Design notes on a minibinder for a Thermoplasmata DUF3788 family protein

Target, a DUF3788 family protein from a Thermoplasmata archaeon: MTEQRDKFRLANPYQAEGVPPGPDSPRAKLPVPHRQVWAALQDGLRNLPRVRESVLWCGEGWRWAWQYSYGDRQLAFLIPSEVGVSAVLVVDDDLLDPLMEHEGMTPSIRNLVECSEPKGASRRCWTPVIDVDTARNFLNAARGLVEIIRSH

Starting design, a 91-residue helical minibinder: SDELEWIAKSLLSSAKALMSQAVKEADPDSPESIEESKARKNEIFFFFMAEAAGLPDPEIAERLMEELEEAYDEIEGEFLKLLEKAESSSS

The site centred on the target strand running from Arg124 to Pro128, including the aromatic ring of Trp126. In the starting model, binder helix 1 followed this strand and reached the target's Glu117–Lys119 loop and its Pro107–Cys115 helix. Binder helix 2 lay against target Trp126, Pro128, the Val83–Ser86 stretch and Phe8, while helix 3 met target Arg5.

All structures were computed, as was every verdict on whether a change strengthened, weakened or maintained binding; nothing was measured. Each round applied one or two changes to the working design, the best binder so far, and was compared with it.

Round 1. Ile7Tyr/Pro56Arg was computed to be unfavorable. Ile7, in binder helix 1, had only grazed target Trp62, and Pro56, in a binder loop, had rested against target Glu60. The variant could not be placed reliably on the target, so its new contacts were unknown. Losing proline's restraint on the loop or adding a bulky, polar-tipped ring could each have been responsible. The starting design was retained.

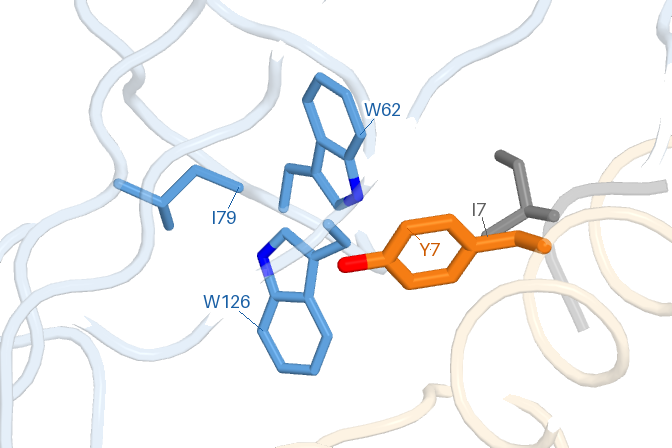
Ile7Tyr near target Trp62, Ile79 and Trp126, with the old side chain in gray, the new one in orange and target residues in blue. Each close-up shows one of several predicted models, with close polar atoms joined by dashes; a bond that most other predictions lack is treated as absent in the text.

Round 2. With Glu3Leu/Glu62Gln, predicted affinity was lower. Both binder glutamates had formed salt bridges, Glu3 in helix 1 with target Lys119 and Glu62 in helix 3 with target Arg5. Neither replacement carries a charge, and no dependable model of the complex emerged. Weaker attraction to these basic residues was a plausible cause, although the two changes could not be separated. Both were dropped.

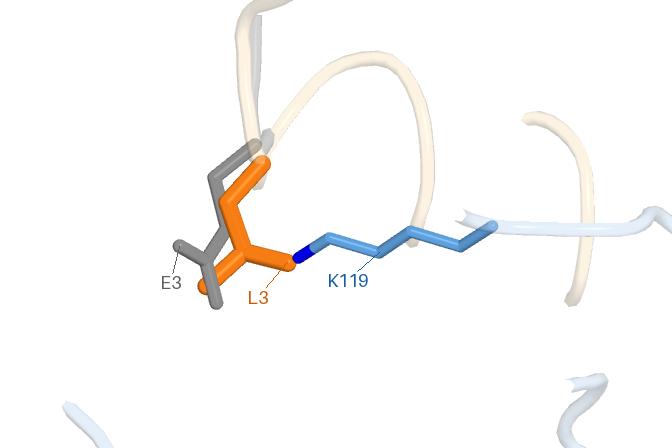
Glu3Leu beside target Lys119, with the variant laid onto the earlier design's pose.

Round 3. Asp29Asn/Phe47His gave a better predicted binder. Binder position 29, in a loop, made no lasting contact with the target as either residue. Phe47, in helix 2, had covered target Val83 through Ser86 and Pro128, whereas the smaller histidine touched only Gly84 and Pro128. Binder Glu51 gained a hydrogen bond to target Ser86, and binder Leu18 lost touch with target Pro128. A more polar ring may have suited this patch of backbone and serine, but histidine was not tested alone. Both changes entered the working design.

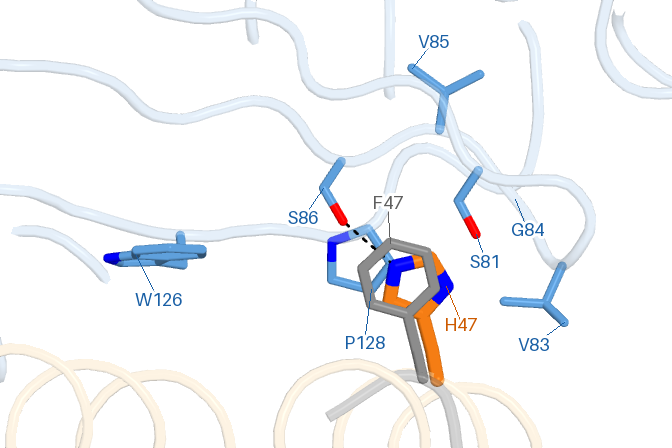
Phe47His among target Ser81, Val83 to Ser86, Trp126 and Pro128.

Round 4. Ser10Met was predicted to be strongly advantageous. The short serine in binder helix 1 had scarcely reached target Glu117, Arg124 and Trp126. Methionine settled against target Trp62, Arg124 and Trp126, and binder Glu51 also came to rest on Trp126. Its long, flexible, nonpolar side chain probably filled space that serine had left open between these large residues. The gain came despite lost hydrogen bonds from binder Ser13 to target Glu117 and from binder Glu51 to target Ser86, and a lost contact between binder Trp6 and target Pro118. Met10 was carried forward.

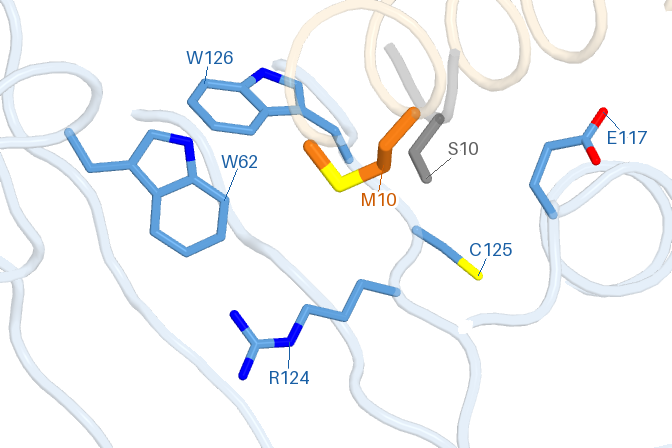
Ser10Met with target Trp62, Glu117, Arg124, Cys125 and Trp126.

Round 5. Ile7Trp/Gln21Ile produced a much poorer predicted binder. In helix 1, Ile7 had by now been lying against target Trp62, and tryptophan extended that contact to Gly61. Further along the helix, Gln21 had touched target Pro107 and Ser108, but isoleucine kept only Ser108. The indole may have been too large, or the branched isoleucine a poor substitute for a long polar side chain. Neither change was kept.

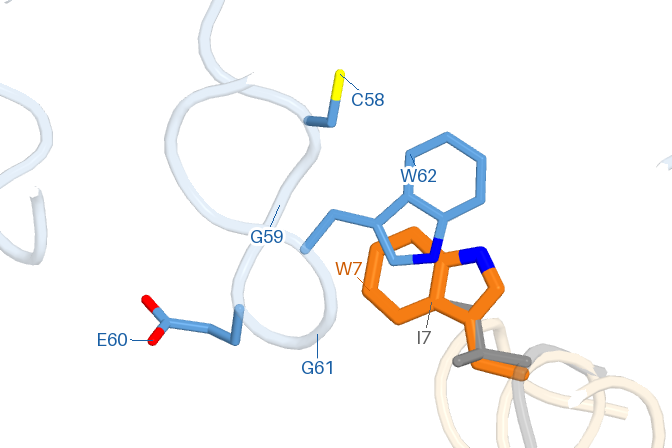
Ile7Trp beside target Cys58, Gly59, Glu60, Gly61 and Trp62.

Round 6. For Leu11Glu, predicted affinity was far lower. Leu11, in binder helix 1, had leaned on target Trp126, and glutamate still did so, while binder Met49 lost its contact with target Phe8. The likely cost was chemical: a carboxylate held against an aromatic ring gives up water without gaining a charged partner. Leucine stayed.

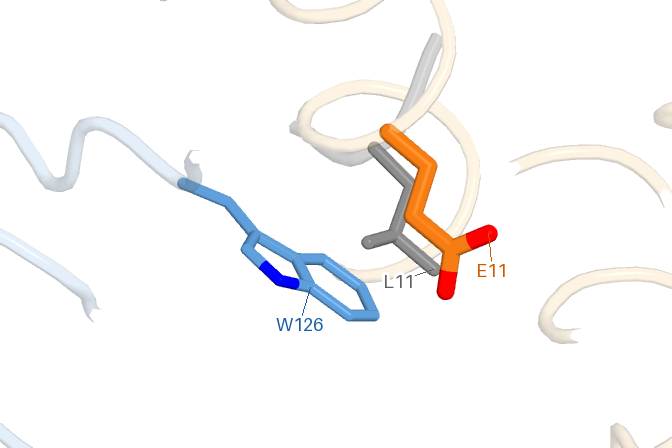
Leu11Glu against target Trp126.

Round 7. Gln21Glu/Glu25Arg was computed to be highly unfavorable. Glutamate at binder position 21 kept target Ser108 but lost Pro107, as isoleucine had. One helical turn further on, Glu25 had brushed target Ser108, and arginine did little more, skimming Pro107 and Ser108. Binder Ala53 also parted from target Phe8. Neither new charge found a salt bridge on the target, though such modest contact differences did not account for the size of the loss. The pair was discarded.

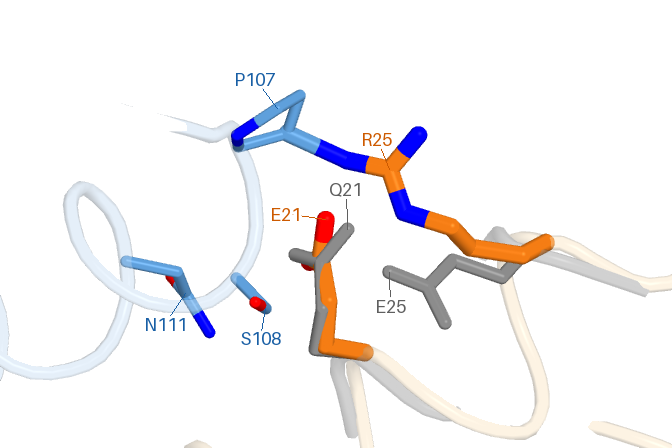
Gln21Glu and Glu25Arg near target Pro107, Ser108 and Asn111.

Round 8. Lys24Arg was predicted to be tolerated, with affinity about unchanged. Lys24, in binder helix 1, had made only glancing contact with target Asn111, and arginine made none that persisted. Binder His47 also slipped off target Gly84. Exchanging one long positive side chain for another at the rim apparently mattered little, and the working design kept lysine.

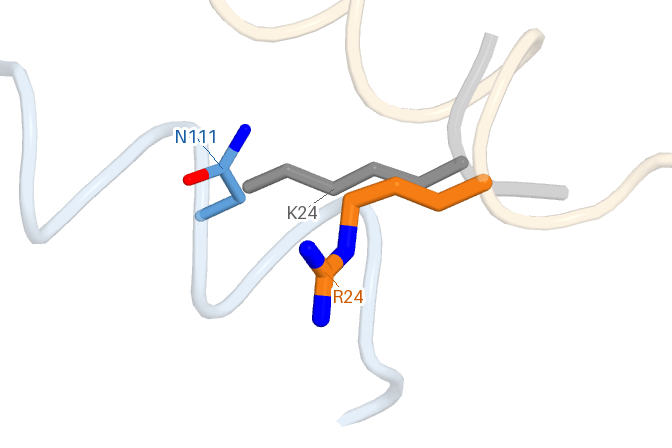
Lys24Arg near target Asn111.

Round 9. Glu25Leu was predicted to be severely damaging. The glutamate in binder helix 1 had been at the very edge of target Ser108, yet with leucine there the complex could no longer be modelled with confidence. So faint a contact did not explain the result. Since arginine had also appeared here in a losing variant, the negative charge may have served the binder's own helix or its overall electrostatics. Glu25 remained.

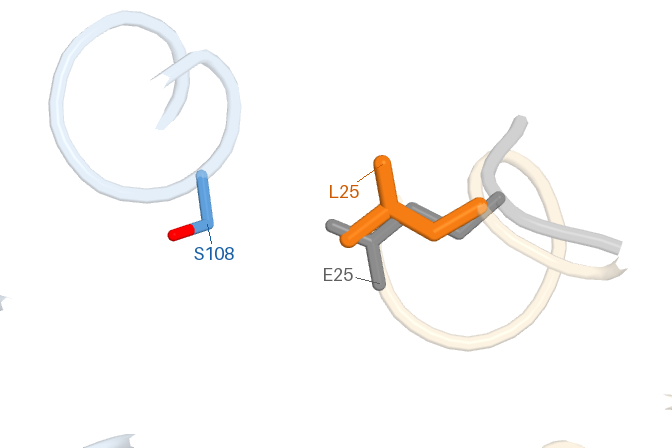
Glu25Leu near target Ser108.

Round 10. With Ile7Phe/Pro58Glu, predicted affinity was higher. Where Ile7 had met only target Trp62, phenylalanine contacted Gly61, Trp62 and Trp126. In binder helix 3, Pro58 had just grazed target Arg5, and glutamate instead lay against target Met1. Binder Ser13 regained its hydrogen bond to target Glu117, and binder Phe46 reached target Val83. A plain phenyl ring may have fitted between the tryptophans better than tyrosine or tryptophan could, but all three had come with a second change, so the credit stayed shared. Both changes joined the working design.

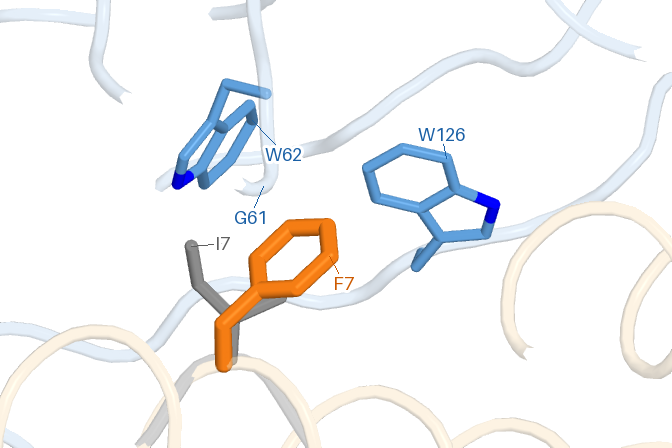
Ile7Phe with target Gly61, Trp62 and Trp126.

Round 11. Met10Val made the design a poorer predicted binder. Valine lost methionine's contact with target Trp62 and only just reached Arg124 and Trp126. Target Glu117 also lost its salt bridge with binder Lys9 and its hydrogen bond and side-chain contact with binder Ser13. Taken with the original serine, this suggested that position 10 needed length, and that being nonpolar was not enough. Methionine was retained.

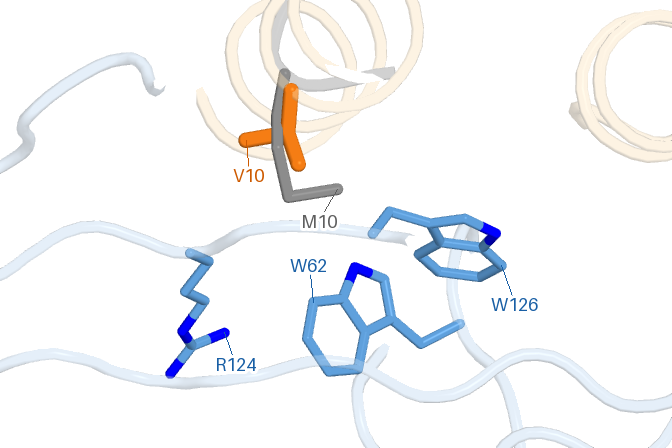
Met10Val facing target Trp62, Arg124 and Trp126.

Round 12. Leu11Phe was computed to be very unfavorable. Phenylalanine touched target Trp126, as leucine had. New hydrogen bonds linked binder Arg40 to target Thr134 and binder Glu51 to target Ser81, and binder Glu58 met target Arg5, but binder Ser13 came away from target Glu117. This rearrangement hinted that the larger ring had displaced the binder. With both glutamate and phenylalanine faring badly, the position appeared to need leucine's size as well as its nonpolar character, and Leu11 stayed.

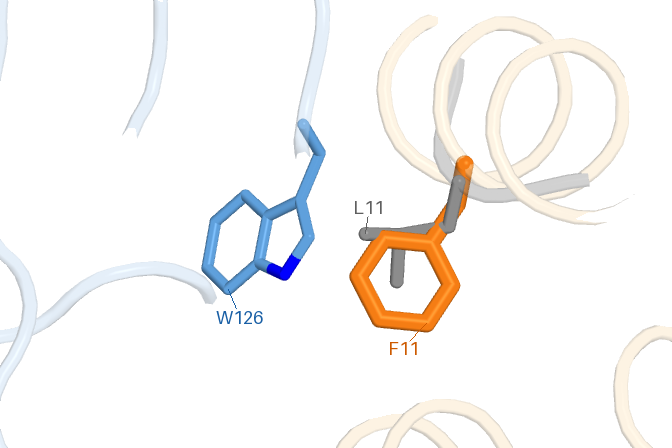
Leu11Phe against target Trp126.

Round 13. Predicted affinity fell sharply with Gln21Thr/Phe48Tyr. Threonine preserved the contacts of binder Gln21 with target Pro107 and Ser108 and added a hydrogen bond to Asn111. In binder helix 2, tyrosine preserved those of Phe48 with target Trp126 and Pro128 and added a hydrogen bond to the Trp126 backbone. The contacts alone therefore did not explain the loss. Burying a hydroxyl can cost more than its hydrogen bond repays, and threonine is less suited to helices than glutamine, so either change could have hurt. Neither was adopted.

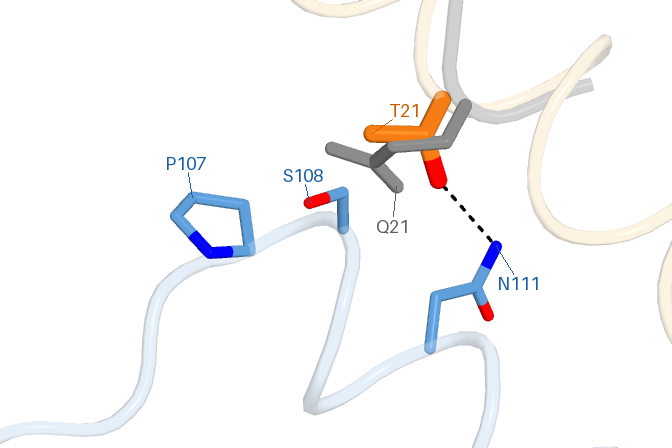
Gln21Thr beside target Pro107, Ser108 and Asn111.

Round 14. Phe7Glu/Glu58Arg was predicted to be damaging. Glutamate at binder position 7 gave up target Gly61 and Trp126 and hardly touched Trp62. Binder Met10 also lost target Trp62 and binder Ser13 lost target Glu117, although binder Pro56 gained target Gly61. Arginine at 58 traded the contact with target Met1 for a salt bridge to target Asp6, but sat close to the like charge of target Arg9. Lost aromatic packing and charge repulsion were both plausible causes. The working design was unchanged.

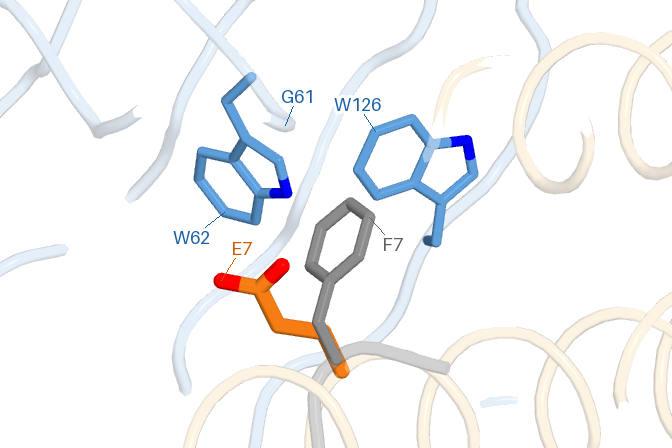
Phe7Glu near target Gly61, Trp62 and Trp126.

Round 15. Leu4Glu lowered predicted affinity. Leu4, near the start of binder helix 1, had rested on target Glu60, while glutamate held no stable contact. The hydrogen bond from binder Ser13 to target Glu117 also disappeared. The change removed a nonpolar contact and put one acid near another, which probably kept them apart. Leucine was kept.

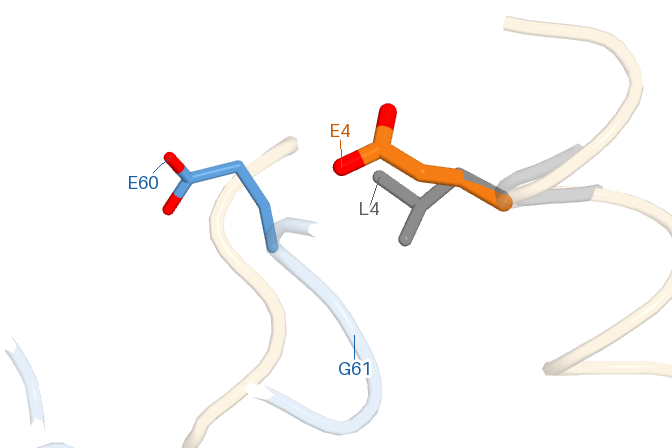
Leu4Glu near target Glu60 and Gly61.

Round 16. Ala17Tyr/Glu58Lys yielded a far poorer predicted binder. Ala17, in binder helix 1, had nestled against target Leu112 and Cys115, with a backbone hydrogen bond to Asn111, and Glu58 had touched target Met1. The variant had no trustworthy binding geometry. Tyrosine probably lacked room where the two helices came so close, though lysine also brought a positive charge toward the target's arginine-bearing first helix. Both changes were set aside.

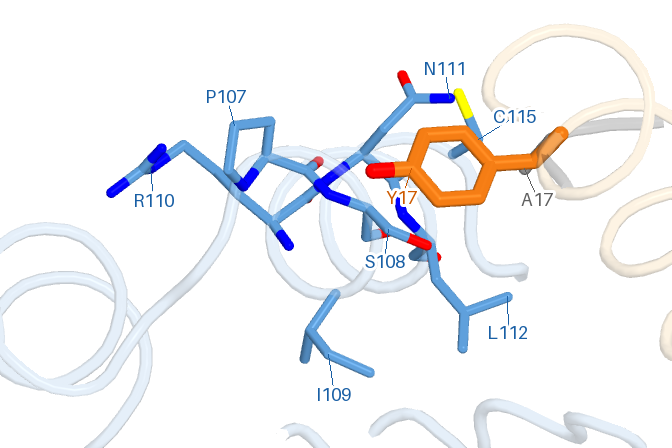
Ala17Tyr against target Pro107 to Leu112 and Cys115, with the variant laid onto the earlier design's pose.

Round 17. Glu3Trp/Leu55Asp was computed to be strongly unfavorable. Tryptophan gave up the salt bridge from binder Glu3 to target Lys119 and only skimmed target Cys58 and Trp62. In the binder loop, aspartate kept the backbone hydrogen bond that Leu55 had made to target Arg5. Binder Lys9 and Ser13 both lost hold of target Glu117. As in round 2, removal of Glu3 accompanied a loss, but replacing the nonpolar Leu55 with an acid may also have contributed. The pair was not carried forward.

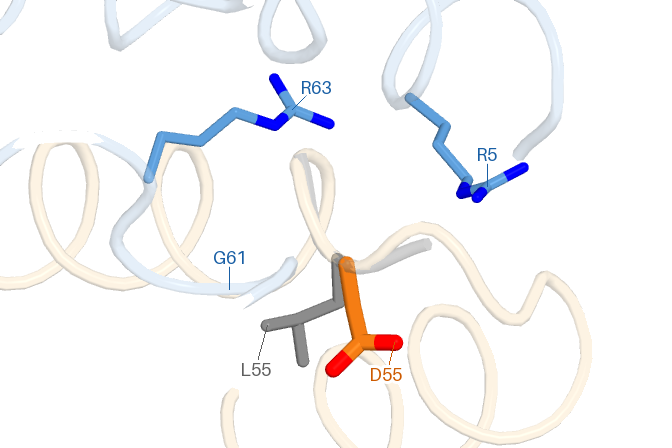
Leu55Asp near target Arg5, Gly61 and Arg63.

Round 18. Met49Asn left predicted affinity about the same. Met49, in binder helix 2, had lain against target Phe8, which the shorter, polar asparagine no longer steadily reached. Binder Ser13 lost its hydrogen bond to target Glu117, and binder His47 lost target Gly84. These contacts seemed dispensable, perhaps because other binder residues still covered Phe8. With no gain, methionine stayed.

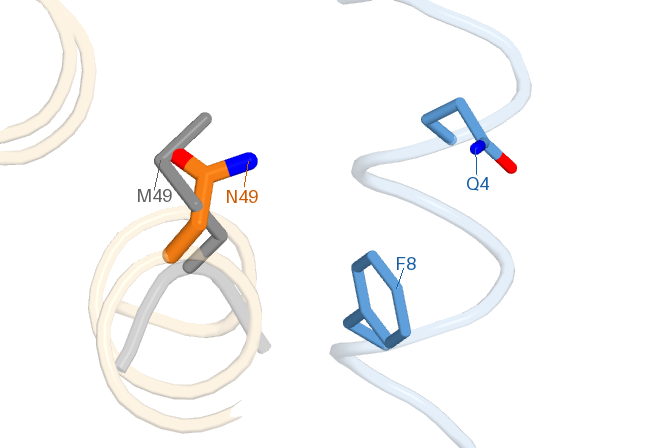
Met49Asn near target Gln4 and Phe8.

The best design overall was that of round 10, carrying Ile7Phe/Ser10Met/Asp29Asn/Phe47His/Pro58Glu. It was a far better predicted binder than the starting design, and its interface was modelled with confidence.

Final design: SDELEWFAKMLLSSAKALMSQAVKEADPNSPESIEESKARKNEIFFHFMAEAAGLPDEEIAERLMEELEEAYDEIEGEFLKLLEKAESSSS

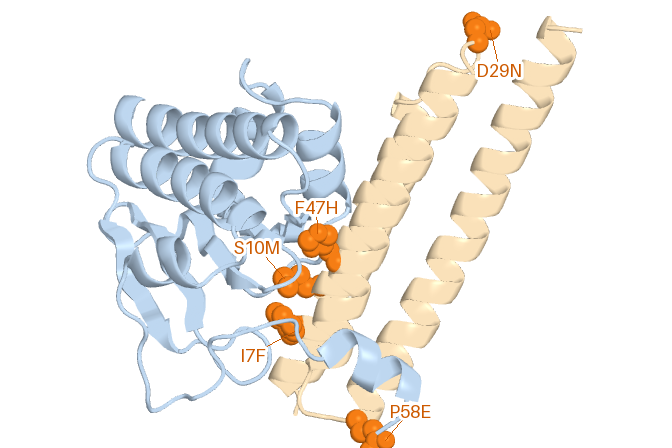
The whole final complex, with the target in pale blue, the binder in pale orange and the side chains that differ from the start as orange spheres.

The predictions favored, above all, well-fitted nonpolar side chains around target Trp62, Arg124 and Trp126. The clearest evidence came from single changes: binder position 10 wanted a long, flexible methionine over serine or valine, and position 11 wanted leucine over a charge or a larger ring. Leucine was also preferred to an acid at binder position 4, facing target Glu60. Paired changes gave weaker support to phenylalanine at binder positions 7 and 48, histidine at 47, a small residue at 17 and glutamine at 21.

At the edges, the predictions favored keeping binder Glu25, for reasons the contacts did not reveal. More tentatively, they favored an acid at binder position 3, opposite target Lys119, and acids at 58 and 62, near the target's basic first helix. Binder positions 24 and 49 each accepted the one substitute tried. The changes to avoid were those that put charge against the tryptophans, added bulk at close-fitting positions or brought like charges together. Extra hydrogen bonds did not by themselves signal higher predicted affinity, and the largest computed gain came from filling space even as some were lost.